The target is a fungal Arf-GAP domain-containing protein.

Target sequence: MSINKIATERNQRTLLELVAQPGNDVCADCKSRNPRWASYSLGIFICMNCASIHRKMGTHISKVKSLTMDTWSKEQVEVMKSTGNVKSNAHFNPDETKHPPPTNMIDQERDSDLEKFIRLAYTPRSQIPV

Starting nanobody, numbered sequentially along its chain: EVQLVESGGGLVRAGGSLRLSCAASLRGLSSSFLSMGWFRQDPGKEREFVAAIILINDLTSYPDSVKGRFTISKDNARNAVYLQMNNLKPEDTAVYYCAVARGLVLEGEDFEYWGQGTQVTVSS

Co-folded model of the target and the binder:
């Protein structure tokens, strides 16, 4: 087994341990359980549906990878270890009672509302309205 | 809007030390995660990554060429970032630039805003 393959497997194991921790074990955006994607530029673990929305926003806002299907560098793993959903959520949406994520399970309107919610949270001009 | 002003450059003998400062006005970026960094450039060459710090968690990164000699740090009260450069070598001679990126960035391709630079010259 090559040194690069050993490092890749260790990085993946670390990410899977991190995502299992309280706060990281639900999608940072929609709160669905057991996220398997992440934005390493925002330091969050997210589900596949929210990851697709993040990709639509562009890499200048969010850079996403699969925890298991993509290769992670040591630096990217350190970013996830040092940040996580709780810290990132506190920064981008500090009062979720004023700006709750949409939680409707199956609805075309929910996907549009979820996209609006995500864009509001992470777009540079998006601040929580008073 | 975003303004970055470097200072602290100058002439120093090999083996010496300098501390660079970057005063930052980051208006318009307050709702983003931010990373700050230092880069250097010789005339006619590509800009080289020197150091980065993620402001929310103080995570830092350095290339091997400066690791152990250079330290990036921040001062939240002054919106300032510093580069302590120890054991300077003639090959460290360059114009040093402060830069800002949106997001949790530890390497140079995503830095968006740049200062004017400060000259560092290391004589043997």
């Amino acid at each position: 087994m090559s040194i690069n393959k050993i490092a890749t497997e260790r990085n993946q194991r670390t990410l899977l341990e991190l995502v299992a921790q309280p706060g990281n074990d639900v999608c940072a955006d929609c709160k669905s359980r057991n996220p398997r994607w992440a934005s390493y530029s925002l330091g969050i673990f997210i589900c596949m549906n929210c990851a697709s929305i993040h990709r639509k926003m562009g890499t200048h806002i969010s850079k996403v990878k699969s925890l298991t299907m993509d290769t992670w560098s040591k630096e990217q793993v350190e970013v996830m270890k040092s940040t996580g959903n709780v810290k990132s959520n506190a920064h981008f949406n500090p009062d979720e009672t004023k700006h709750p994520p949409p939680t409707n399970m199956i609805d075309q309107e929910r996907d549009s509302d979820l996209e609006k919610f995500i864009r509001l949270a992470y777009t540079p001009r998006s601040q929580i309205p008073v | 809007e975003v303004q970055l002003v470097e200072s602290g450059g100058g002439l120093v003998r090999a083996g010496g030390s300098l501390r660079l400062s970057c005063a930052a006005s980051l208006r318009g970026l307050s709702s983003s995660f931010l990373s700050m960094g230092w880069f250097r450039q010789d005339p006619g060459k590509e800009r080289e990554f020197v150091a980065a710090i993620i402001l929310i968690n103080d995570l830092t990164s350095y290339p091997d060429s400066v690791k152990g000699r250079f330290t990036i740090s921040k001062d939240n009260a002054r919106n300032a970032v510093y580069l302590q450069m120890n054991n300077l070598k003639p090959e460290d001679t360059a114009v040093y630039y402060c830069a800002v990126a949106r997001g949790l960035v530890l390497e140079g391709e995503d830095f968006e805003y740049w200062g004017q630079g400060t000259q560092v010259t290391v004589s043997s």

All structures and binding effects described here are computed predictions, not experimental measurements.

Q: What does the replacement S30N, in the binder's CDR1 loop, do to the starting design?

A: The variant ranks worse. S30 only grazes target H91, and the larger asparagine finds no lasting partner. So small a change in contacts does not explain the decline. The starting sequence remains the working design.

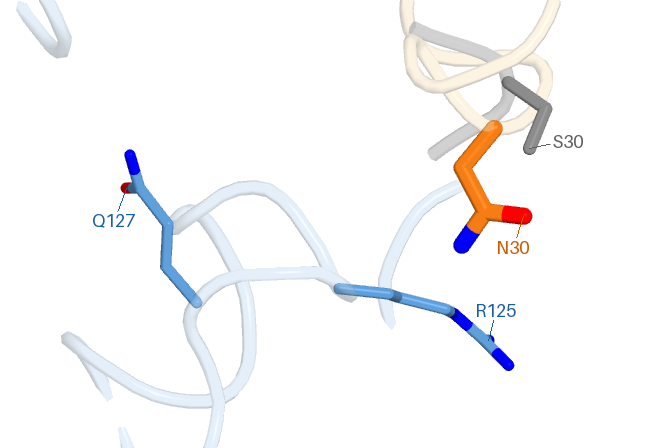
S30N is shown near target R125 and Q127, with the old side chain gray, the new one orange and target residues blue. Throughout, dashed lines are the polar contacts of just the one model drawn; the discussion ignores those that don't recur across predictions.

Q: How does F33Y, also in CDR1, fare?

A: It is predicted to strengthen binding. F33 lies against target L42, S88, H91 and F92, a largely hydrophobic and aromatic patch. Tyrosine keeps these neighbors, reaches target T83 and hydrogen-bonds to S88, so the gain plausibly comes from adding a polar group while preserving the ring. Elsewhere, binder R102 meets target H60, while binder D110 loses its salt bridge to target K63. F33Y enters the working design.

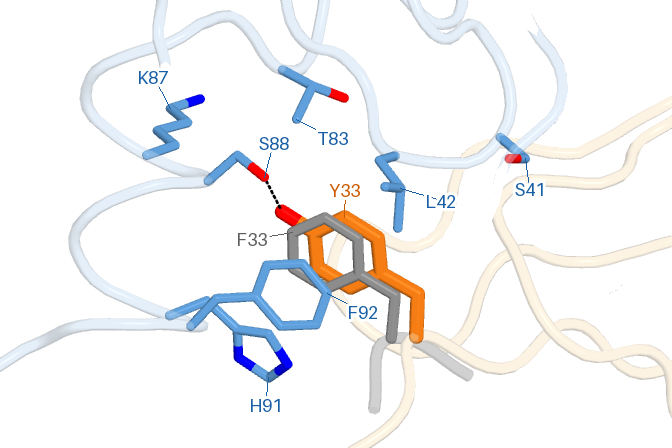
F33Y is shown among target L42, T83, S88, H91 and F92.

Q: What if S30D and Y33F in CDR1 are combined with I56L in CDR2?

A: This combination underperforms in silico and is dropped. D30 hydrogen-bonds to target H91, and binder residue 56 trades that histidine for target K87. The salt bridge from binder D110 returns, but residue 33 loses its hydrogen bond to target S88 and its contact with L42, and binder E107 stops resting on target E75. The losses may outweigh the gains, though no single replacement can be blamed.

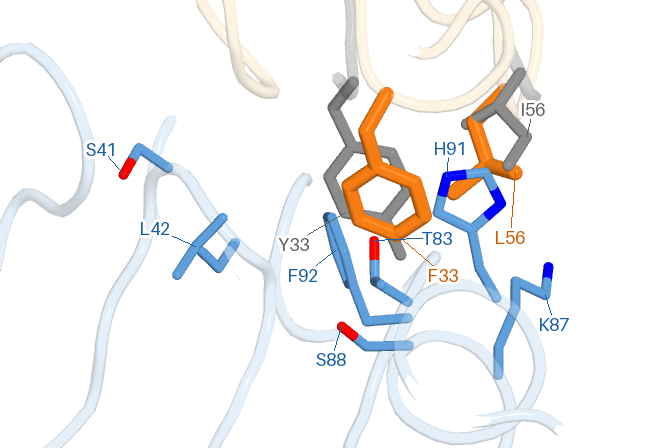
Y33F and I56L appear with target L42, K87, S88 and H91.

Q: What comes of S31T, N57D, R102G and L106G, spread over all three binder loops?

A: The variant ranks far worse, with no reliable bound arrangement to inspect. In the working design, which is retained, N57 hydrogen-bonds to target S82, R102 leans on target H60, and L106 covers target E75 and V79. The glycines remove those last side chains and may also make CDR3 too flexible, but their effects cannot be separated from the others.

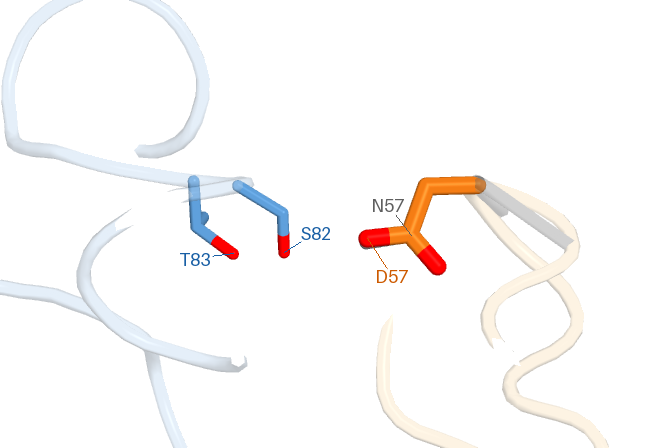
N57D is shown by target S82 and T83, with the variant laid onto the earlier design's pose.

Q: How does the binder respond to Y33I together with L106R, E107R and D110K in CDR3?

A: The predicted effect is strongly negative, and the variant is discarded. It cannot be placed confidently, so only the old contacts offer clues. Isoleucine removes the ring beside target H91 and F92, R106 brings a charge to a position beside the hydrophobic target V79, and K110 could repel target K63.

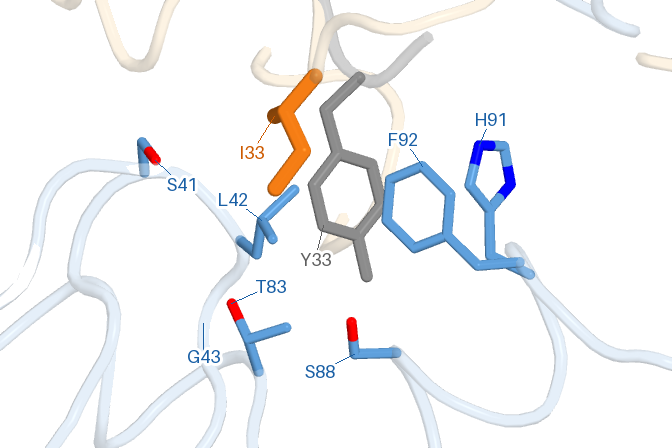
Y33I is drawn with target L42, S88, H91 and F92.

Q: What does S30D do on its own?

A: It is predicted to weaken binding. Binder S30 has no stable partner in the working design, whereas aspartate touches target P124. Proline offers no complementary charge, and an added contact need not be a useful one, but the cause of the decline is unclear. Serine stays.

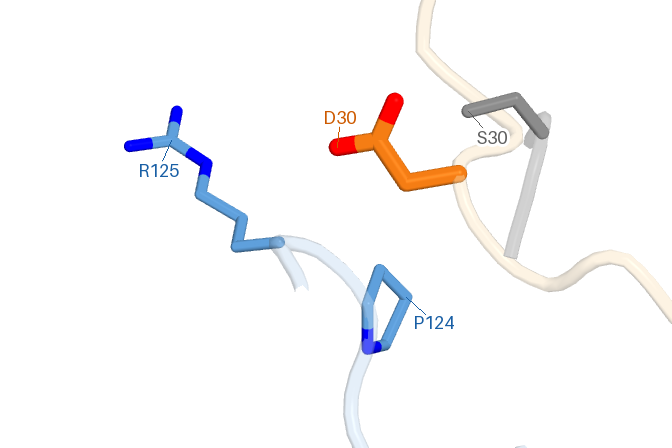
S30D appears beside target P124 and R125.

Q: Suppose Y33F is joined by V105I and D110N in CDR3. What follows?

A: The modelled interface improves. V105 has no persistent contact, but the longer isoleucine reaches target K63, perhaps along the lysine's hydrocarbon stem. N110 lies against K63 much as aspartate does. F33 gives up target T83 and the hydrogen bond to S88, and binder I56 loses its packing with target H91. The CDR3 pair may compensate for these losses, although neither is tested alone. All three replacements join the working design.

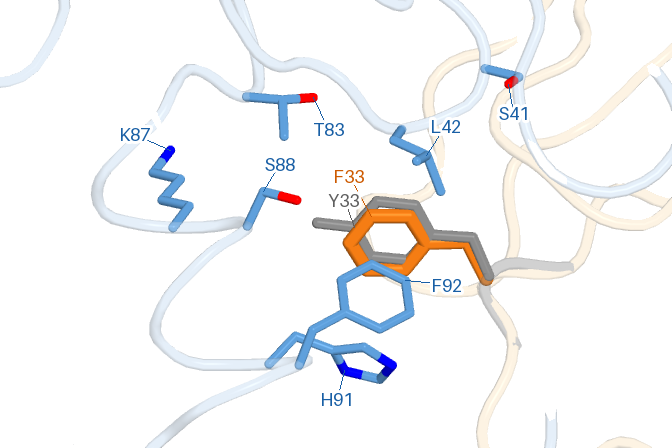
Y33F is shown with target L42, T83, S88, H91 and F92.

Q: What is the effect of F33Y with L106F and N110L?

A: The variant ranks worse and is not kept. Y33 regains its hydrogen bond to target S88, and L110 still touches target K63. However, F106 keeps target E75 while losing V79, and binder E107 lets go of target S73 and E75. One possible reading is that a bulky ring at 106 unsettles this stretch of CDR3.

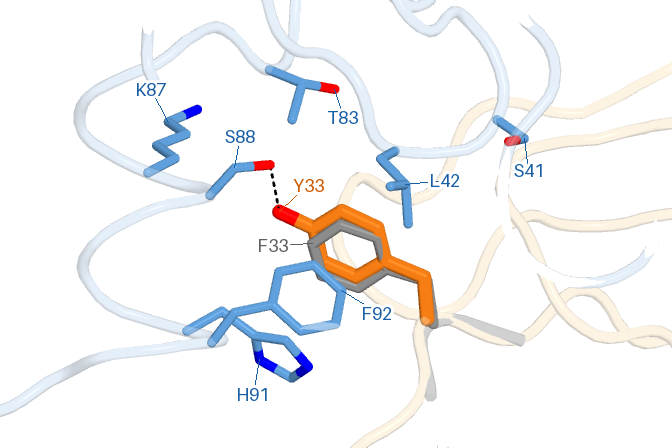
F33Y is drawn beside target T83, S88, H91 and F92.

Q: How do S30T, N57T and G108R, one in each binder loop, perform together?

A: They underperform by a wide margin in silico, leaving the working design unchanged. No dependable pose emerges. Of the original residues, only N57 has a steady partner, target S82, which threonine may be too short to reach. Replacing G108 could also restrict the backbone, since glycine permits turns that other residues resist.

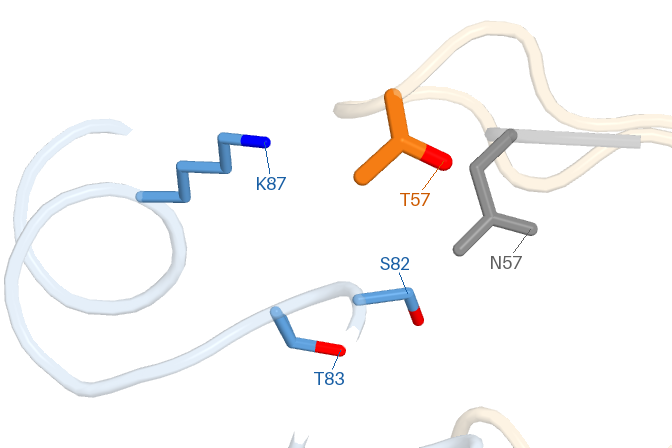
N57T appears near target S82, T83 and K87.

Q: What happens with S30D and S32L in CDR1, plus I54V and I56L in CDR2?

A: This variant outperforms the working design in silico and takes its place. D30 hydrogen-bonds to target H91, and L32 settles against the same ring, which S32 only brushes, while binder S31 loses its backbone hydrogen bond there. V54 and L56 make little or no contact. Binder F33, L59 and E107 also gain packing with target T83, V79 and Q76, respectively. Because S30D alone ranks worse, its value seems to depend on its companions, or they may simply offset its cost.

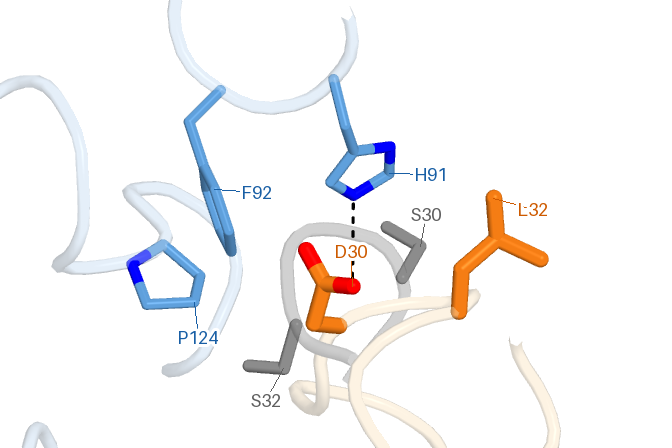
S30D and S32L are shown with target H91, F92 and P124.

Q: What does the single CDR3 replacement L104W do?

A: It is predicted to weaken binding greatly. L104 nestles among target S41, L42, V79 and T83, and its backbone hydrogen-bonds to the backbone of S41. Tryptophan yields no trustworthy pose, probably because its double ring is too large for this site. Leucine is retained.

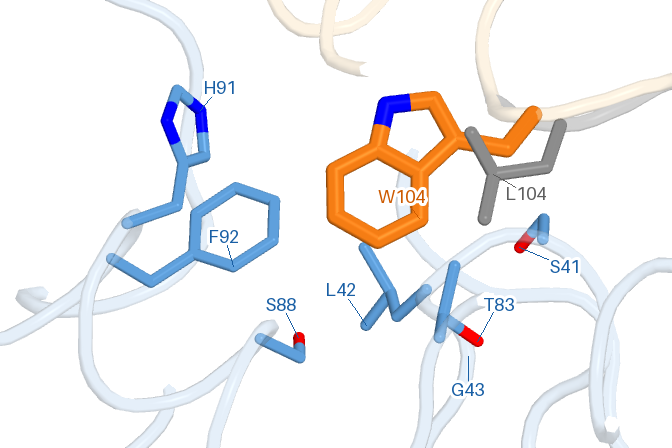
L104W is drawn with target S41, L42, G43 and T83.

Q: And what about L104F?

A: The modelled interface deteriorates sharply, so leucine again stays. Phenylalanine keeps the backbone hydrogen bond and all of leucine's neighbors, and adds target G43, but the binder shifts. Binder F33, L59 and R102 lose target L42, V79 and H60, respectively, and a new salt bridge from binder E109 to target K63 does not rescue the variant. Both aromatic replacements suggest that size and shape matter here as much as hydrophobicity.

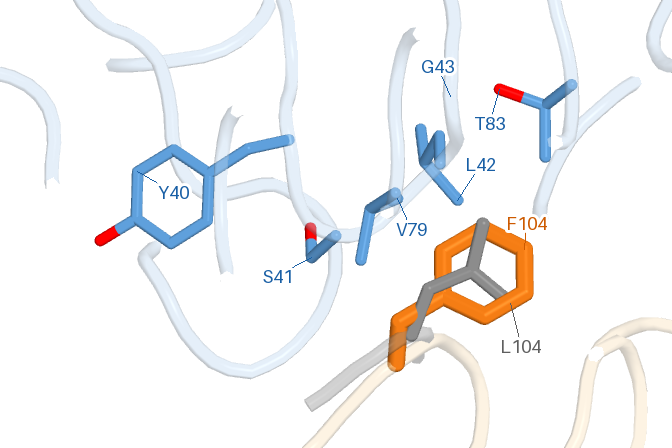
L104F appears among target S41, L42, G43, V79 and T83.

Q: Where do D30Q, F33L and E107Q leave the binder?

A: It ranks far worse, and none of them is carried forward. Q30 loses the hold on target H91, L33 no longer reaches target T83 or S88, and Q107 keeps target S73 and E75 but loses Q76. Neutralizing E107 removes a possible repulsion from target E75, yet any benefit appears to be outweighed by thinner contacts at all three sites.

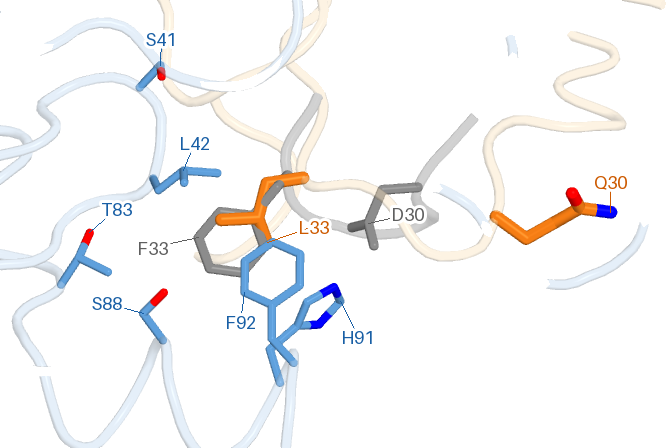
F33L and D30Q are shown with target L42, T83, S88 and H91.

Q: What results from L56Q in CDR2 with L106K and E112Q in CDR3?

A: The predicted effect is large and negative, so the working design stands. The variant's placement is uncertain. L56 and E112 scarcely reach the target, making L106K the likeliest suspect, though an unproven one: it swaps a hydrophobic partner of target V79 for a charged one. The chance to pair with target E75 is apparently not enough.

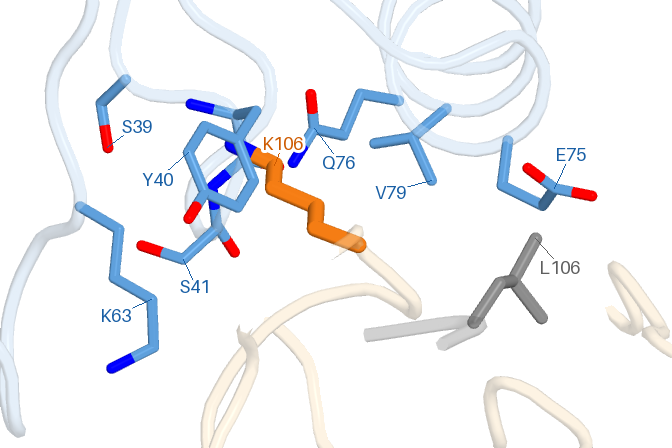
L106K is shown by target E75, Q76 and V79, with the variant superimposed on the earlier design's pose.

Q: How do G28K and S31R in CDR1 fare with I105R and N110R in CDR3?

A: They underperform severely in silico and are set aside. No convincing complex is predicted. G28 and S31 only skim the target, but I105 and N110 both rest on target K63, where arginines could cause crowding and charge repulsion.

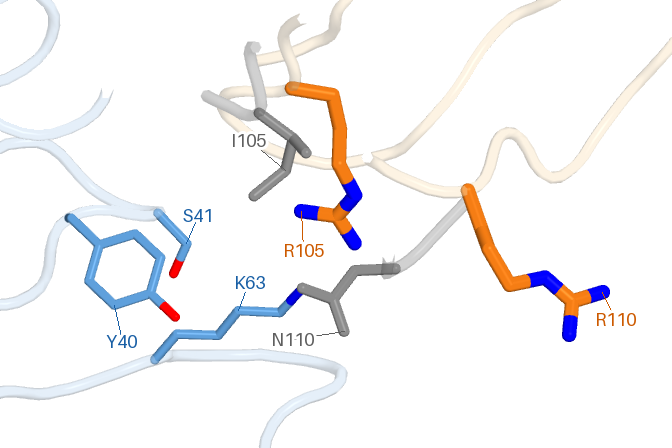
I105R and N110R appear with target Y40, S41 and K63.

Q: What does F33Y alone do in the current working design?

A: The ranking is essentially unchanged, and phenylalanine stays. Tyrosine again hydrogen-bonds to target S88, but loses target T83, while binder L104 loses target L42. These changes may cancel out, which illustrates how a replacement that helps in one background can be neutral in another.

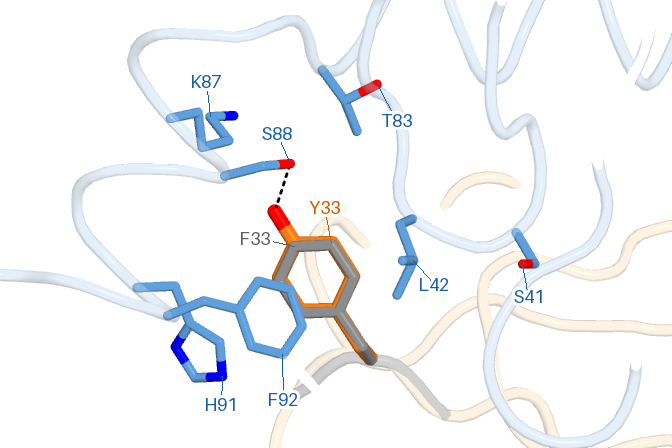
F33Y is shown against target L42, T83, S88, H91 and F92.

Q: What is predicted for G28Q and F33P in CDR1 with L106V in CDR3?

A: The variant ranks much worse and is not adopted. It has no credible pose from which to read new contacts. Proline removes the aromatic ring facing target L42, H91 and F92 and constrains the backbone, while the shorter valine may fail to span target E75 and V79.

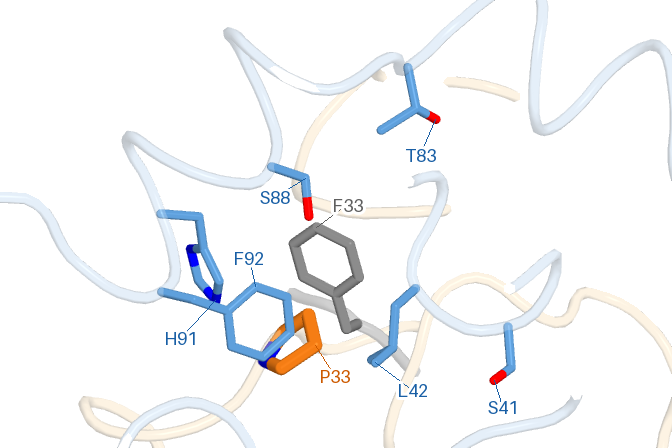
F33P is drawn with target L42, S88, H91 and F92.

The best design overall carries S30D, S32L, I54V, I56L, V105I and D110N. It ranks far better than the starting nanobody, and its interface is predicted with confidence.

Final sequence: EVQLVESGGGLVRAGGSLRLSCAASLRGLDSLFLSMGWFRQDPGKEREFVAAIVLLNDLTSYPDSVKGRFTISKDNARNAVYLQMNNLKPEDTAVYYCAVARGLILEGENFEYWGQGTQVTVSS

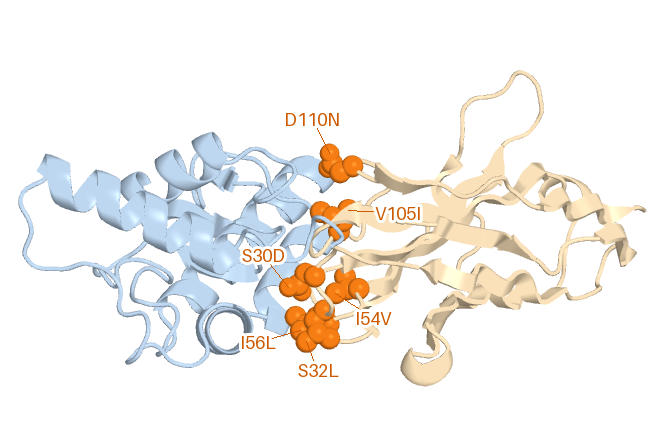
The whole final complex is shown with the target pale blue, the binder pale orange and side chains that differ from the start as orange spheres.

For this target, the predictions favor a binder built around hydrophobic side chains at 33, 104 and 106. Position 33 suits phenylalanine or tyrosine against target L42, S88, H91 and F92. Position 104 suits leucine, with its backbone bonded to target S41. Leucine is also favored at 106, over target E75 and V79, although that evidence comes only from combined replacements.

Around this core, the best-ranked arrangement places binder D30 and L32 on target H91, and binder I105 and N110 on target K63, each pair having arrived as part of a larger set. It keeps hydrogen bonds from binder N57 to target S82 and from binder E107 to target S73 and Q76, with binder L59 against target E78 and V79 and binder R102 against target H60.

The predictions argue most directly against aromatic bulk at 104. Less directly, they disfavor losing the aromatic ring at 33, replacing N57 or L106, and adding lysine or arginine across binder positions 105 to 110.